A tyrosine on a strand, with a phenylalanine and a methionine nearby, is the landmark of this site. The target is an EFTu/EF1A C-terminal domain-containing protein from Nonomuraea, and the binder was a 65-residue miniprotein that met it with two helices and their connecting loop. All structures and binding effects here were computed, so experiments might tell a different story.

Target sequence: MSKMDDFQGDQRRLLREMLTSGEPHFEVRLTLVKTEEGGRQGRIVHGYRPQLWIGQRLASGDMIHWDSRLYPRSDRGIKPGETGKALMFLLSLPSAVLQVGEHLEFYEGRRRVAIGEVLSAVNLP

Starting binder: MTREERIALLERRKKKFEEFKAEALSKDPENYSDEDKWIRDVVISNASFQIELINKRIERLKAEQ

Backbone model:
Amino acid sequence: MSKMDDFQGDQRRLLREMLTSGEPHFEVRLTLVKTEEGGRQGRIVHGYRPQLWIGQRLASGDMIHWDSRLYPRSDRGIKPGETGKALMFLLSLPSAVLQVGEHLEFYEGRRRVAIGEVLSAVNLP
Amino acid sequence: MTREERIALLERRKKKFEEFKAEALSKDPENYSDEDKWIRDVVISNASFQIELINKRIERLKAEQ
Repeated sequence: MSKMDDFQGDQRRLLREMLTSGEPHFEVRLTLVKTEEGGRQGRIVHGYRPQLWIGQRLASGDMIHWDSRLYPRSDRGIKPGETGKALMFLLSLPSAVLQVGEHLEFYEGRRRVAIGEVLSAVNLP
Repeated sequence: MTREERIALLERRKKKFEEFKAEALSKDPENYSDEDKWIRDVVISNASFQIELINKRIERLKAEQ
């Protein structure tokens, strides 16, 4: 193999090592709500930080949201109305709470901006 | 675990993320595939975020005297 493979191997190894050292992360499929249906005006891009909702509520009925960070696989991001894959990181939600196939909703304030599904759990202790 | 021990653990974790970030930055991405450029961006962005989060946690612990 060539010098190019060495470059690719280094970055993949580094990502793997970082993921095993850090916060829970998941590969997810996202579908953004269309703008005309109340979604965002623009695409999401690398490092987007929406609020995640997985169905949890306080006794008051208020949603319990979790901070998330999304890295779309496409360098163009994901537009309203589109479906795409992303890597998702969570700050505080234990990875054991989310299973493959888990339904996800993403918010900016009270506005739902995306729905999603867990495709894999990539950082397990 | 004492407050000082908790801070020390956080400093060690922070150092790991600083090392991940530094290693990613030390490589010239010019000849990387699109996927490897994406991977590099993820490493740098997430490590930077983890460092920021850890710093905030340490500051909270120091303020809890």

## Step 1: V42G

V42G lowered predicted affinity. The valine, on the binder's second helix, had rested against target Y71 and F89, and with glycine the complex could not be modelled reliably. Glycine probably gave up both hydrophobic contact and helix stability.

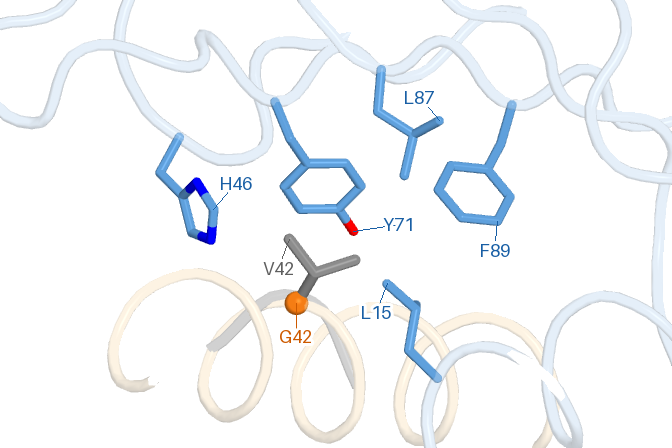
V42G laid onto the earlier pose near target Y71 and F89, with the old side chain gray, the new one orange and target residues blue. Throughout, dashed lines are the polar contacts of just the one model drawn; the text counts only contacts that most of the models share.

## Step 2: A47N

A47N came out behind in the prediction. This second-helix alanine had only grazed target M18, and the variant's placement was uncertain. A larger, polar side chain may fit poorly there.

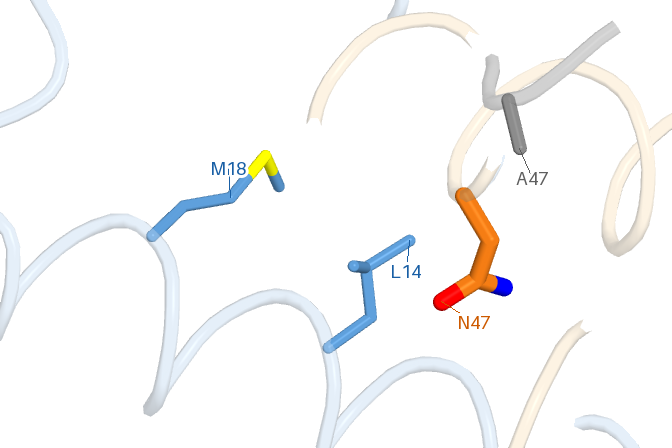
A47N with target L14 and M18.

## Step 3: E23V

The predicted effect of E23V was negative. On the first helix, the glutamate had formed a salt bridge with target R13 and leaned on target L14. No dependable pose emerged with valine, which may be too short and nonpolar for that spot.

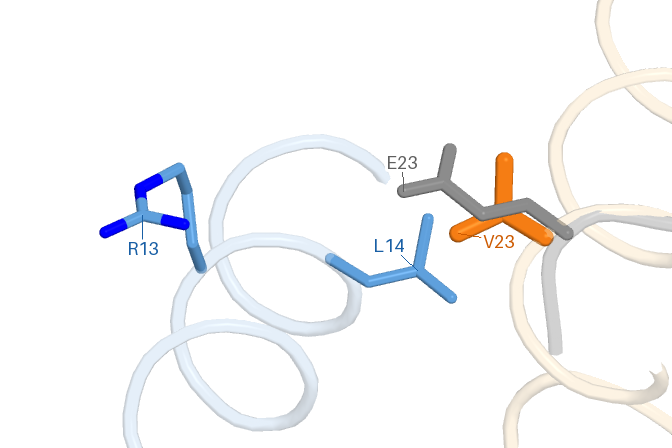
E23V with target R13 and L14.

## Step 4: E23Q and D41S

Together, E23Q and D41S were predicted to be harmless. Glutamine lost the salt bridge but kept the contact with target L14, while serine, on the second helix, stayed against target H46 and added a hydrogen bond to it. Either the bridge was dispensable or the changes offset each other. The starting design remained the current lead.

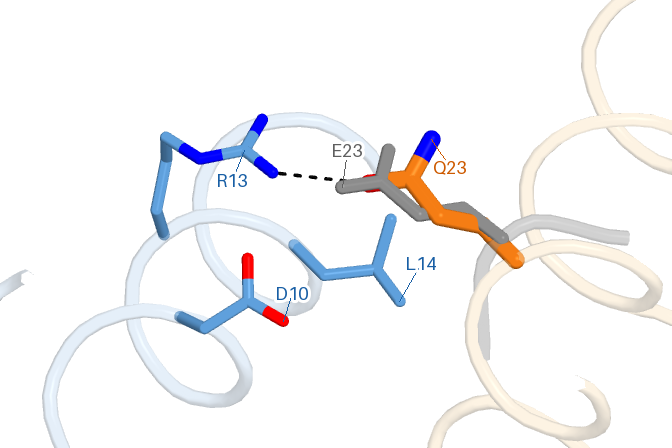
E23Q with target D10, R13 and L14.

## Step 5: A24V and N31G

A24V with N31G gave a predicted loss. Binder A24 had brushed target Q11 and L14, while N31, in the loop, had no lasting target contact. With no trustworthy pose, crowding by valine and loosening by glycine both remained possible causes.

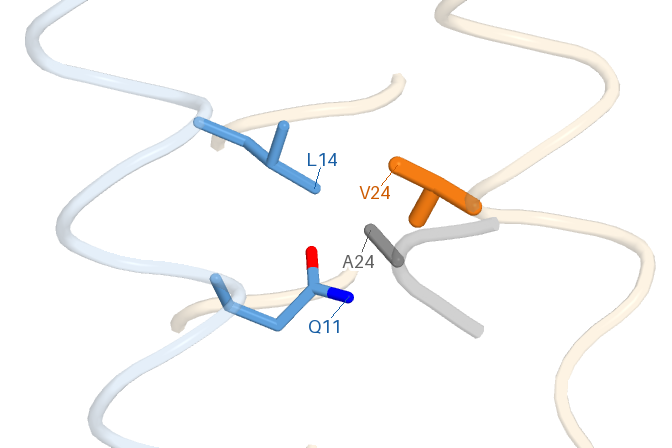
A24V with target Q11 and L14.

## Step 6: F20W

F20W brought a large predicted gain. The first-helix phenylalanine had lain against target E17 and M18. Tryptophan kept those contacts, reached target S21 and hydrogen-bonded to E17. Its broader ring and NH donor likely suited this partly polar patch, although binder F49 lost touch with target L91. This became the current lead.

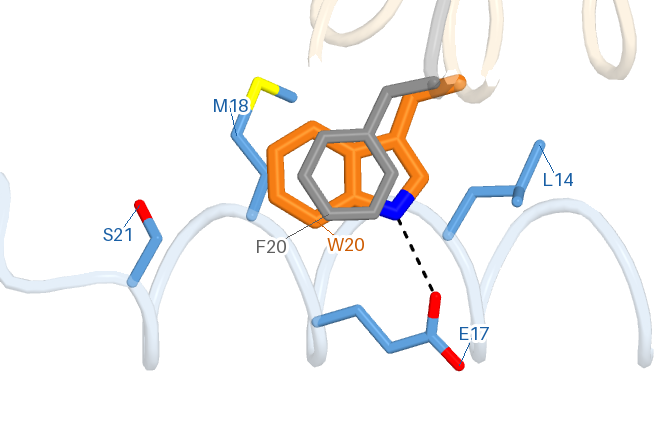
F20W with target L14, E17, M18 and S21.

## Step 7: D36Q

With D36Q, predicted affinity was much lower. The second-helix aspartate's salt bridge with target R12 gave way to contact with target Q8, including a hydrogen bond to its backbone. Binder D34 also came near the like-charged target D75. The new contact apparently did not repay those costs in this setting.

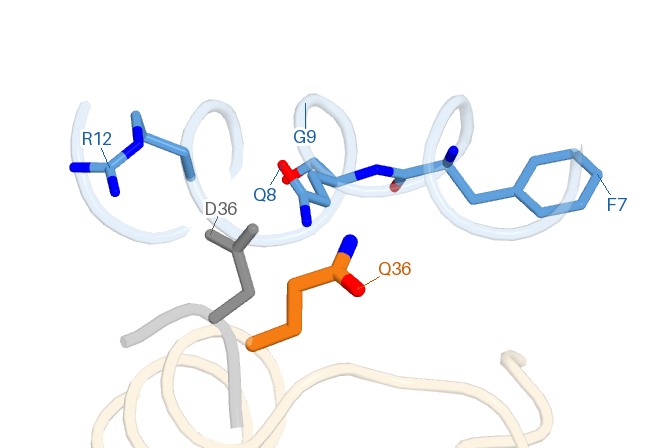
D36Q with target F7, Q8, G9 and R12.

## Step 8: N46H

N46H came out ahead in the prediction. On the second helix, asparagine had touched target M18 and F89 and hydrogen-bonded to target E23, R69 and, through backbone, Y71. Histidine lost the R69 bond but kept the rest, adding packing against E23 and Y71 and another bond to Y71. Binder S45 switched from Y71 to R69, and binder F49 regained target L91. A ring that both packs and hydrogen-bonds seems well suited to this mixed surface, and the change joined the current lead.

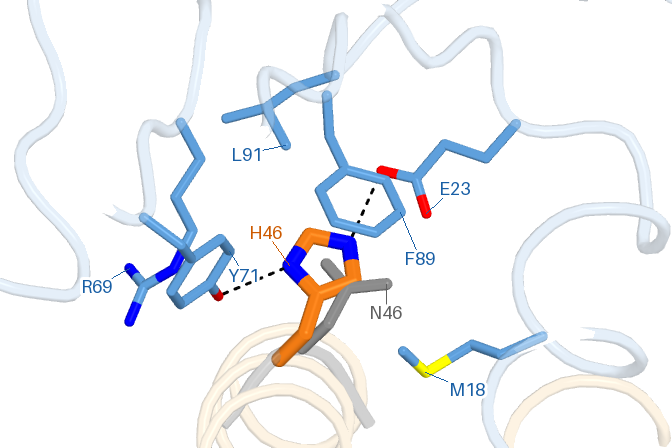
N46H with target M18, E23, R69, Y71 and F89.

## Step 9: S45D

S45D was predicted to be harmful. Serine had hydrogen-bonded to target R69, whereas aspartate made a salt bridge with it and also packed against and bonded to target Y71. These contacts do not explain the loss, though stripping water from a carboxylate may have been costly.

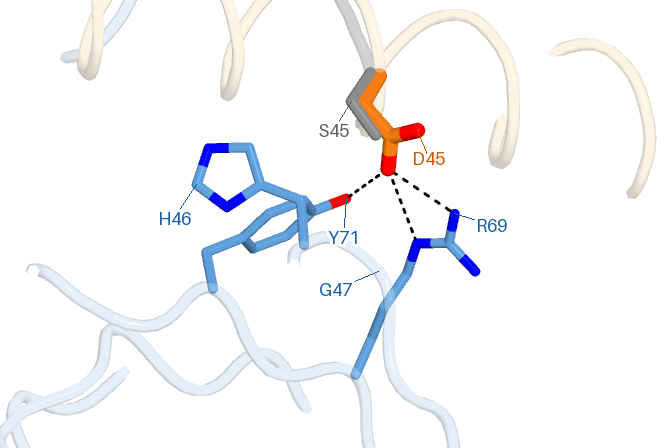
S45D with target H46, G47, R69 and Y71.

## Step 10: D36Q

D36Q, now alongside binder H46, gave a predicted loss. Aspartate had bonded to target Q8 and paired with target R12, but glutamine merely skimmed target Q11. Here nothing seemed to replace the charge pair.

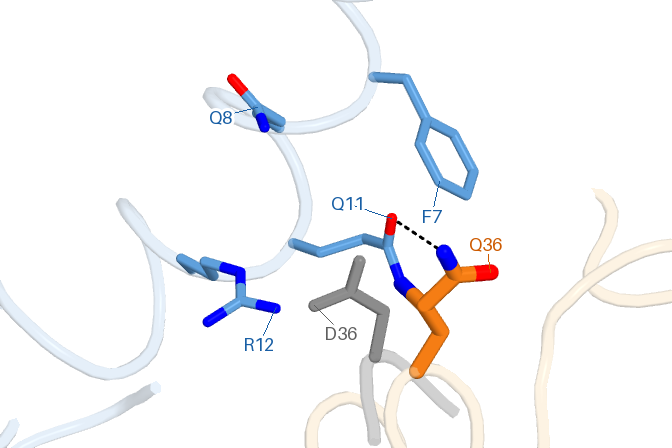
D36Q with target F7, Q8, Q11 and R12.

## Step 11: D36Q, I39A and Q50K

The combination of D36Q, I39A and Q50K raised predicted affinity. Glutamine lost the salt bridge but hydrogen-bonded to the backbone of target Q8, Q11 and R12. A turn along the helix, alanine retained isoleucine's contacts with target Q11, R12 and L15. Lysine converted a hydrogen bond with target E23 into a salt bridge, and binder R13 picked up target S21.

The smaller alanine may have let glutamine settle closer, but no single change can take the credit. All three were carried forward.

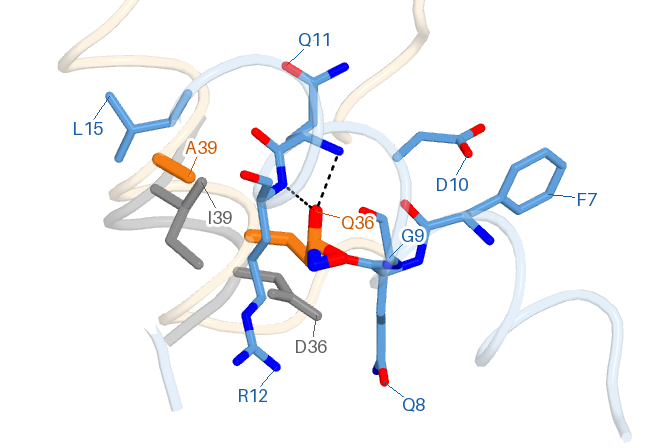
D36Q and I39A with target Q8, G9, Q11, R12 and L15.

## Step 12: R40L and H46V

R40L with H46V came out far behind in the prediction. Leucine touched target Q11 as arginine had. Valine still met target M18, Y71 and F89, but histidine's hydrogen bonds to target E23 and Y71 were gone. Those bonds are the likelier cause, though R40L was not tested separately.

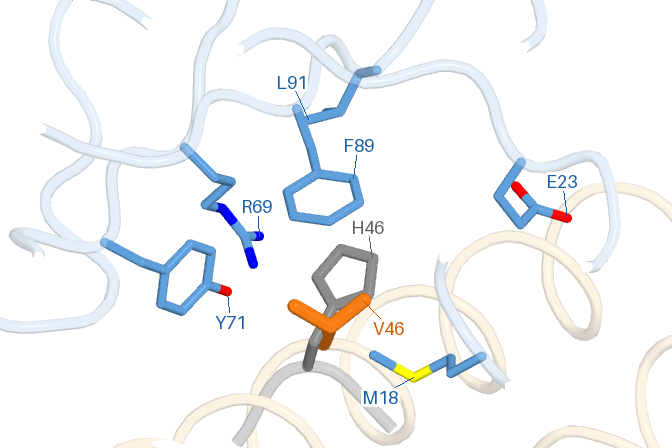
H46V with target M18, E23, Y71 and F89.

## Step 13: L9E and E18Q

L9E and E18Q left predicted affinity about the same, and were not kept. Neither first-helix position made steady target contact before or after. Binder R13 let go of target S21, suggesting that this contact mattered little.

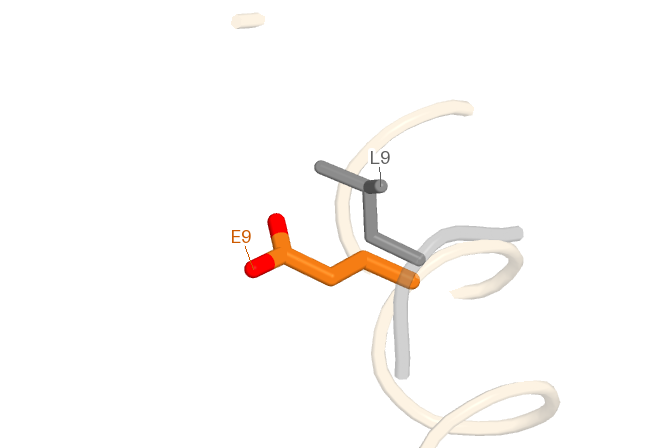
L9E, with no target residue close enough to draw.

## Step 14: R6E

The predicted effect of R6E was neutral. Neither side chain engaged the target from this first-helix position, and binder S45 lost a hydrogen bond to target Y71 at no evident cost. The current lead stayed as it was.

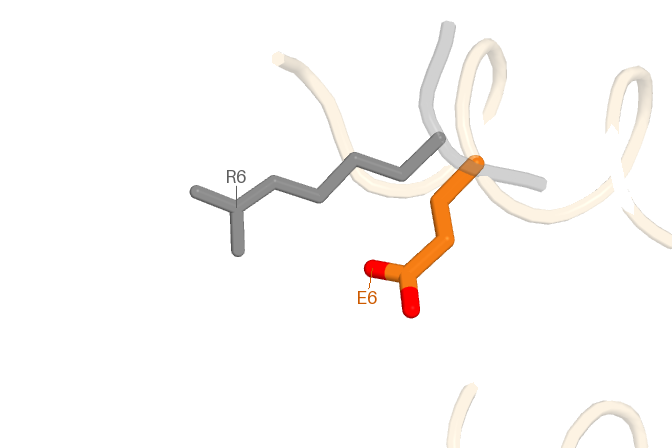
R6E, with no target residue in range.

## Step 15: R6E and D41I

Pairing R6E with D41I was predicted to be helpful. Position 6 still made no contact, but isoleucine packed against target H46, which aspartate had hardly reached. Binder V42 regained target F89, while binder K27 lost its salt bridge to target D10. Since R6E alone was neutral, the hydrophobic contact from I41 probably supplied the gain. Both changes entered the current lead.

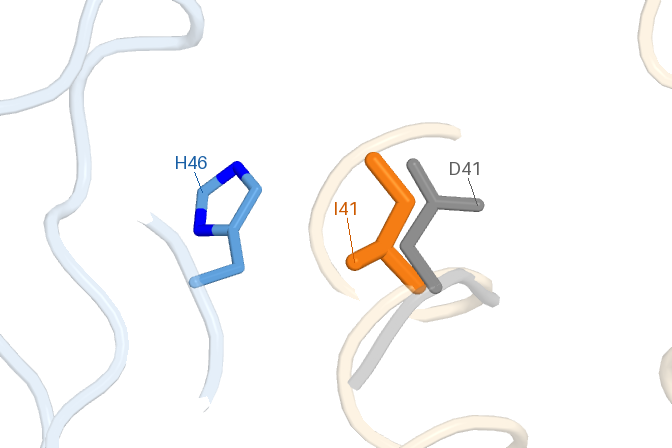
D41I with target H46.

## Step 16: R13Y, A24E and A39S

R13Y, A24E and A39S together produced a large predicted loss. Binder R13 had bonded to target S21 and paired with target E23, A24 had sat at the edge of target Q11 and L14, and A39 had nestled against target Q11, R12 and L15. The variant could not be placed with confidence. Losing a charge pair or putting polar groups beside the leucines could each have contributed.

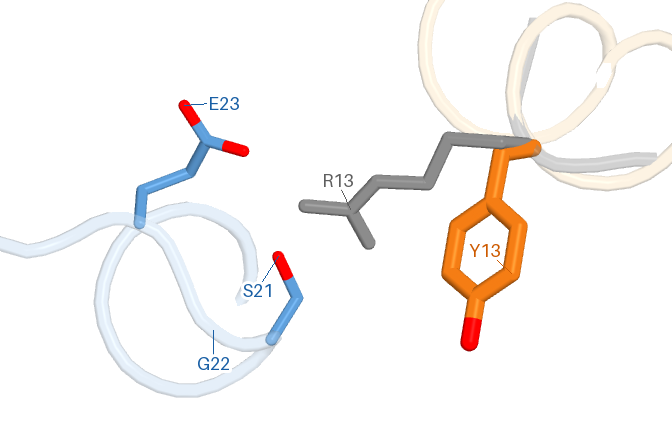
R13Y laid onto the earlier pose, with target S21, G22 and E23.

## Step 17: I41V

I41V made little difference to predicted affinity. Valine lay against target H46 just as isoleucine had, so a smaller branched hydrophobe seemed sufficient. The current lead kept isoleucine.

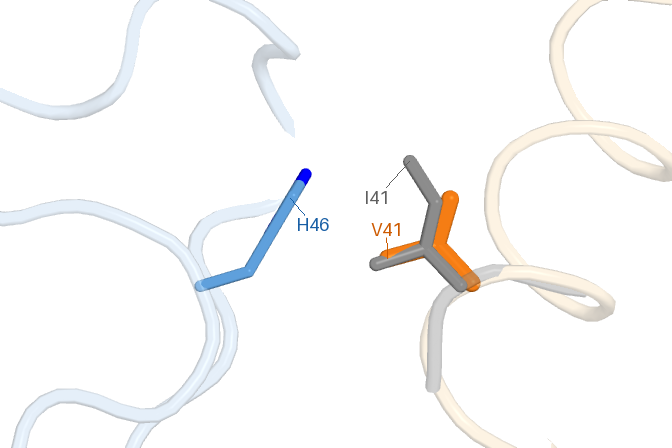
I41V with target H46.

## Step 18: W20V and F49M

With W20V and F49M, the predicted effect was strongly negative. Valine touched only target L14, giving up tryptophan's hold on target E17, M18 and S21. Methionine, on the second helix, kept target R69 and L91 but lost R49. Binder R13 also detached from target S21 and E23. Step 6 makes the missing tryptophan the main suspect, though F49M may have contributed.

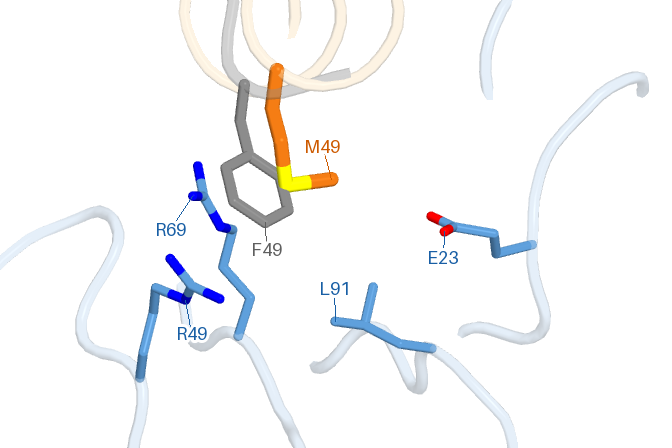
F49M with target E23, R49, R69 and L91.

## What this target wants

The best design came from step 15 and carried R6E, F20W, D36Q, I39A, D41I, N46H and Q50K. It came out far ahead of the start in the prediction, with a confidently modelled interface.

Final binder: MTREEEIALLERRKKKFEEWKAEALSKDPENYSDEQKWARIVVISHASFKIELINKRIERLKAEQ

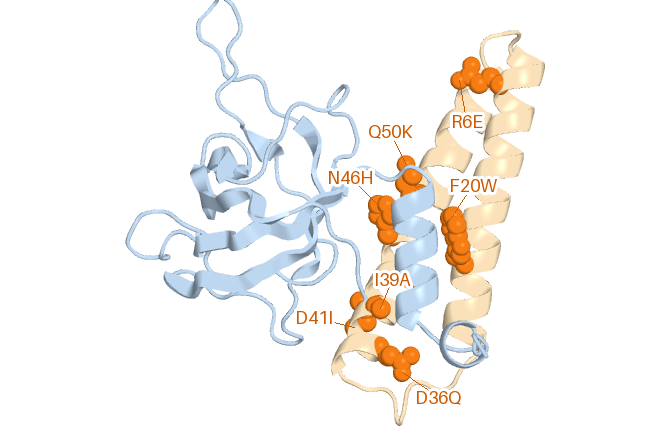
The final complex, with the target pale blue, the binder pale orange and the changed side chains as orange spheres.

The predictions favor rings that can also hydrogen-bond: tryptophan at binder position 20, against target E17, M18 and S21, and histidine at 46, among target M18, E23, Y71 and F89. They also favor branched hydrophobes, with isoleucine or valine at 41 against target H46, and valine at 42 against target Y71 and F89. Binder W38, V43 and F49 completed the modelled hydrophobic face, although none was varied alone.

Around that face, binder R13 and K50 paired with target E23, binder E23 with target R13, and binder E35 with target R12, while S45 bonded to target R69 and Y71. At position 36, the predictions favor aspartate unless glutamine comes with A39 and K50, and even then glutamine showed no steady contact in the final model.

They argue against glycine at binder position 42, valine at 23, aspartate at 45 and asparagine at 47. Less certainly, since other changes came along, they also disfavor enlarging A24 or replacing the rings at 20 and 46 with valine.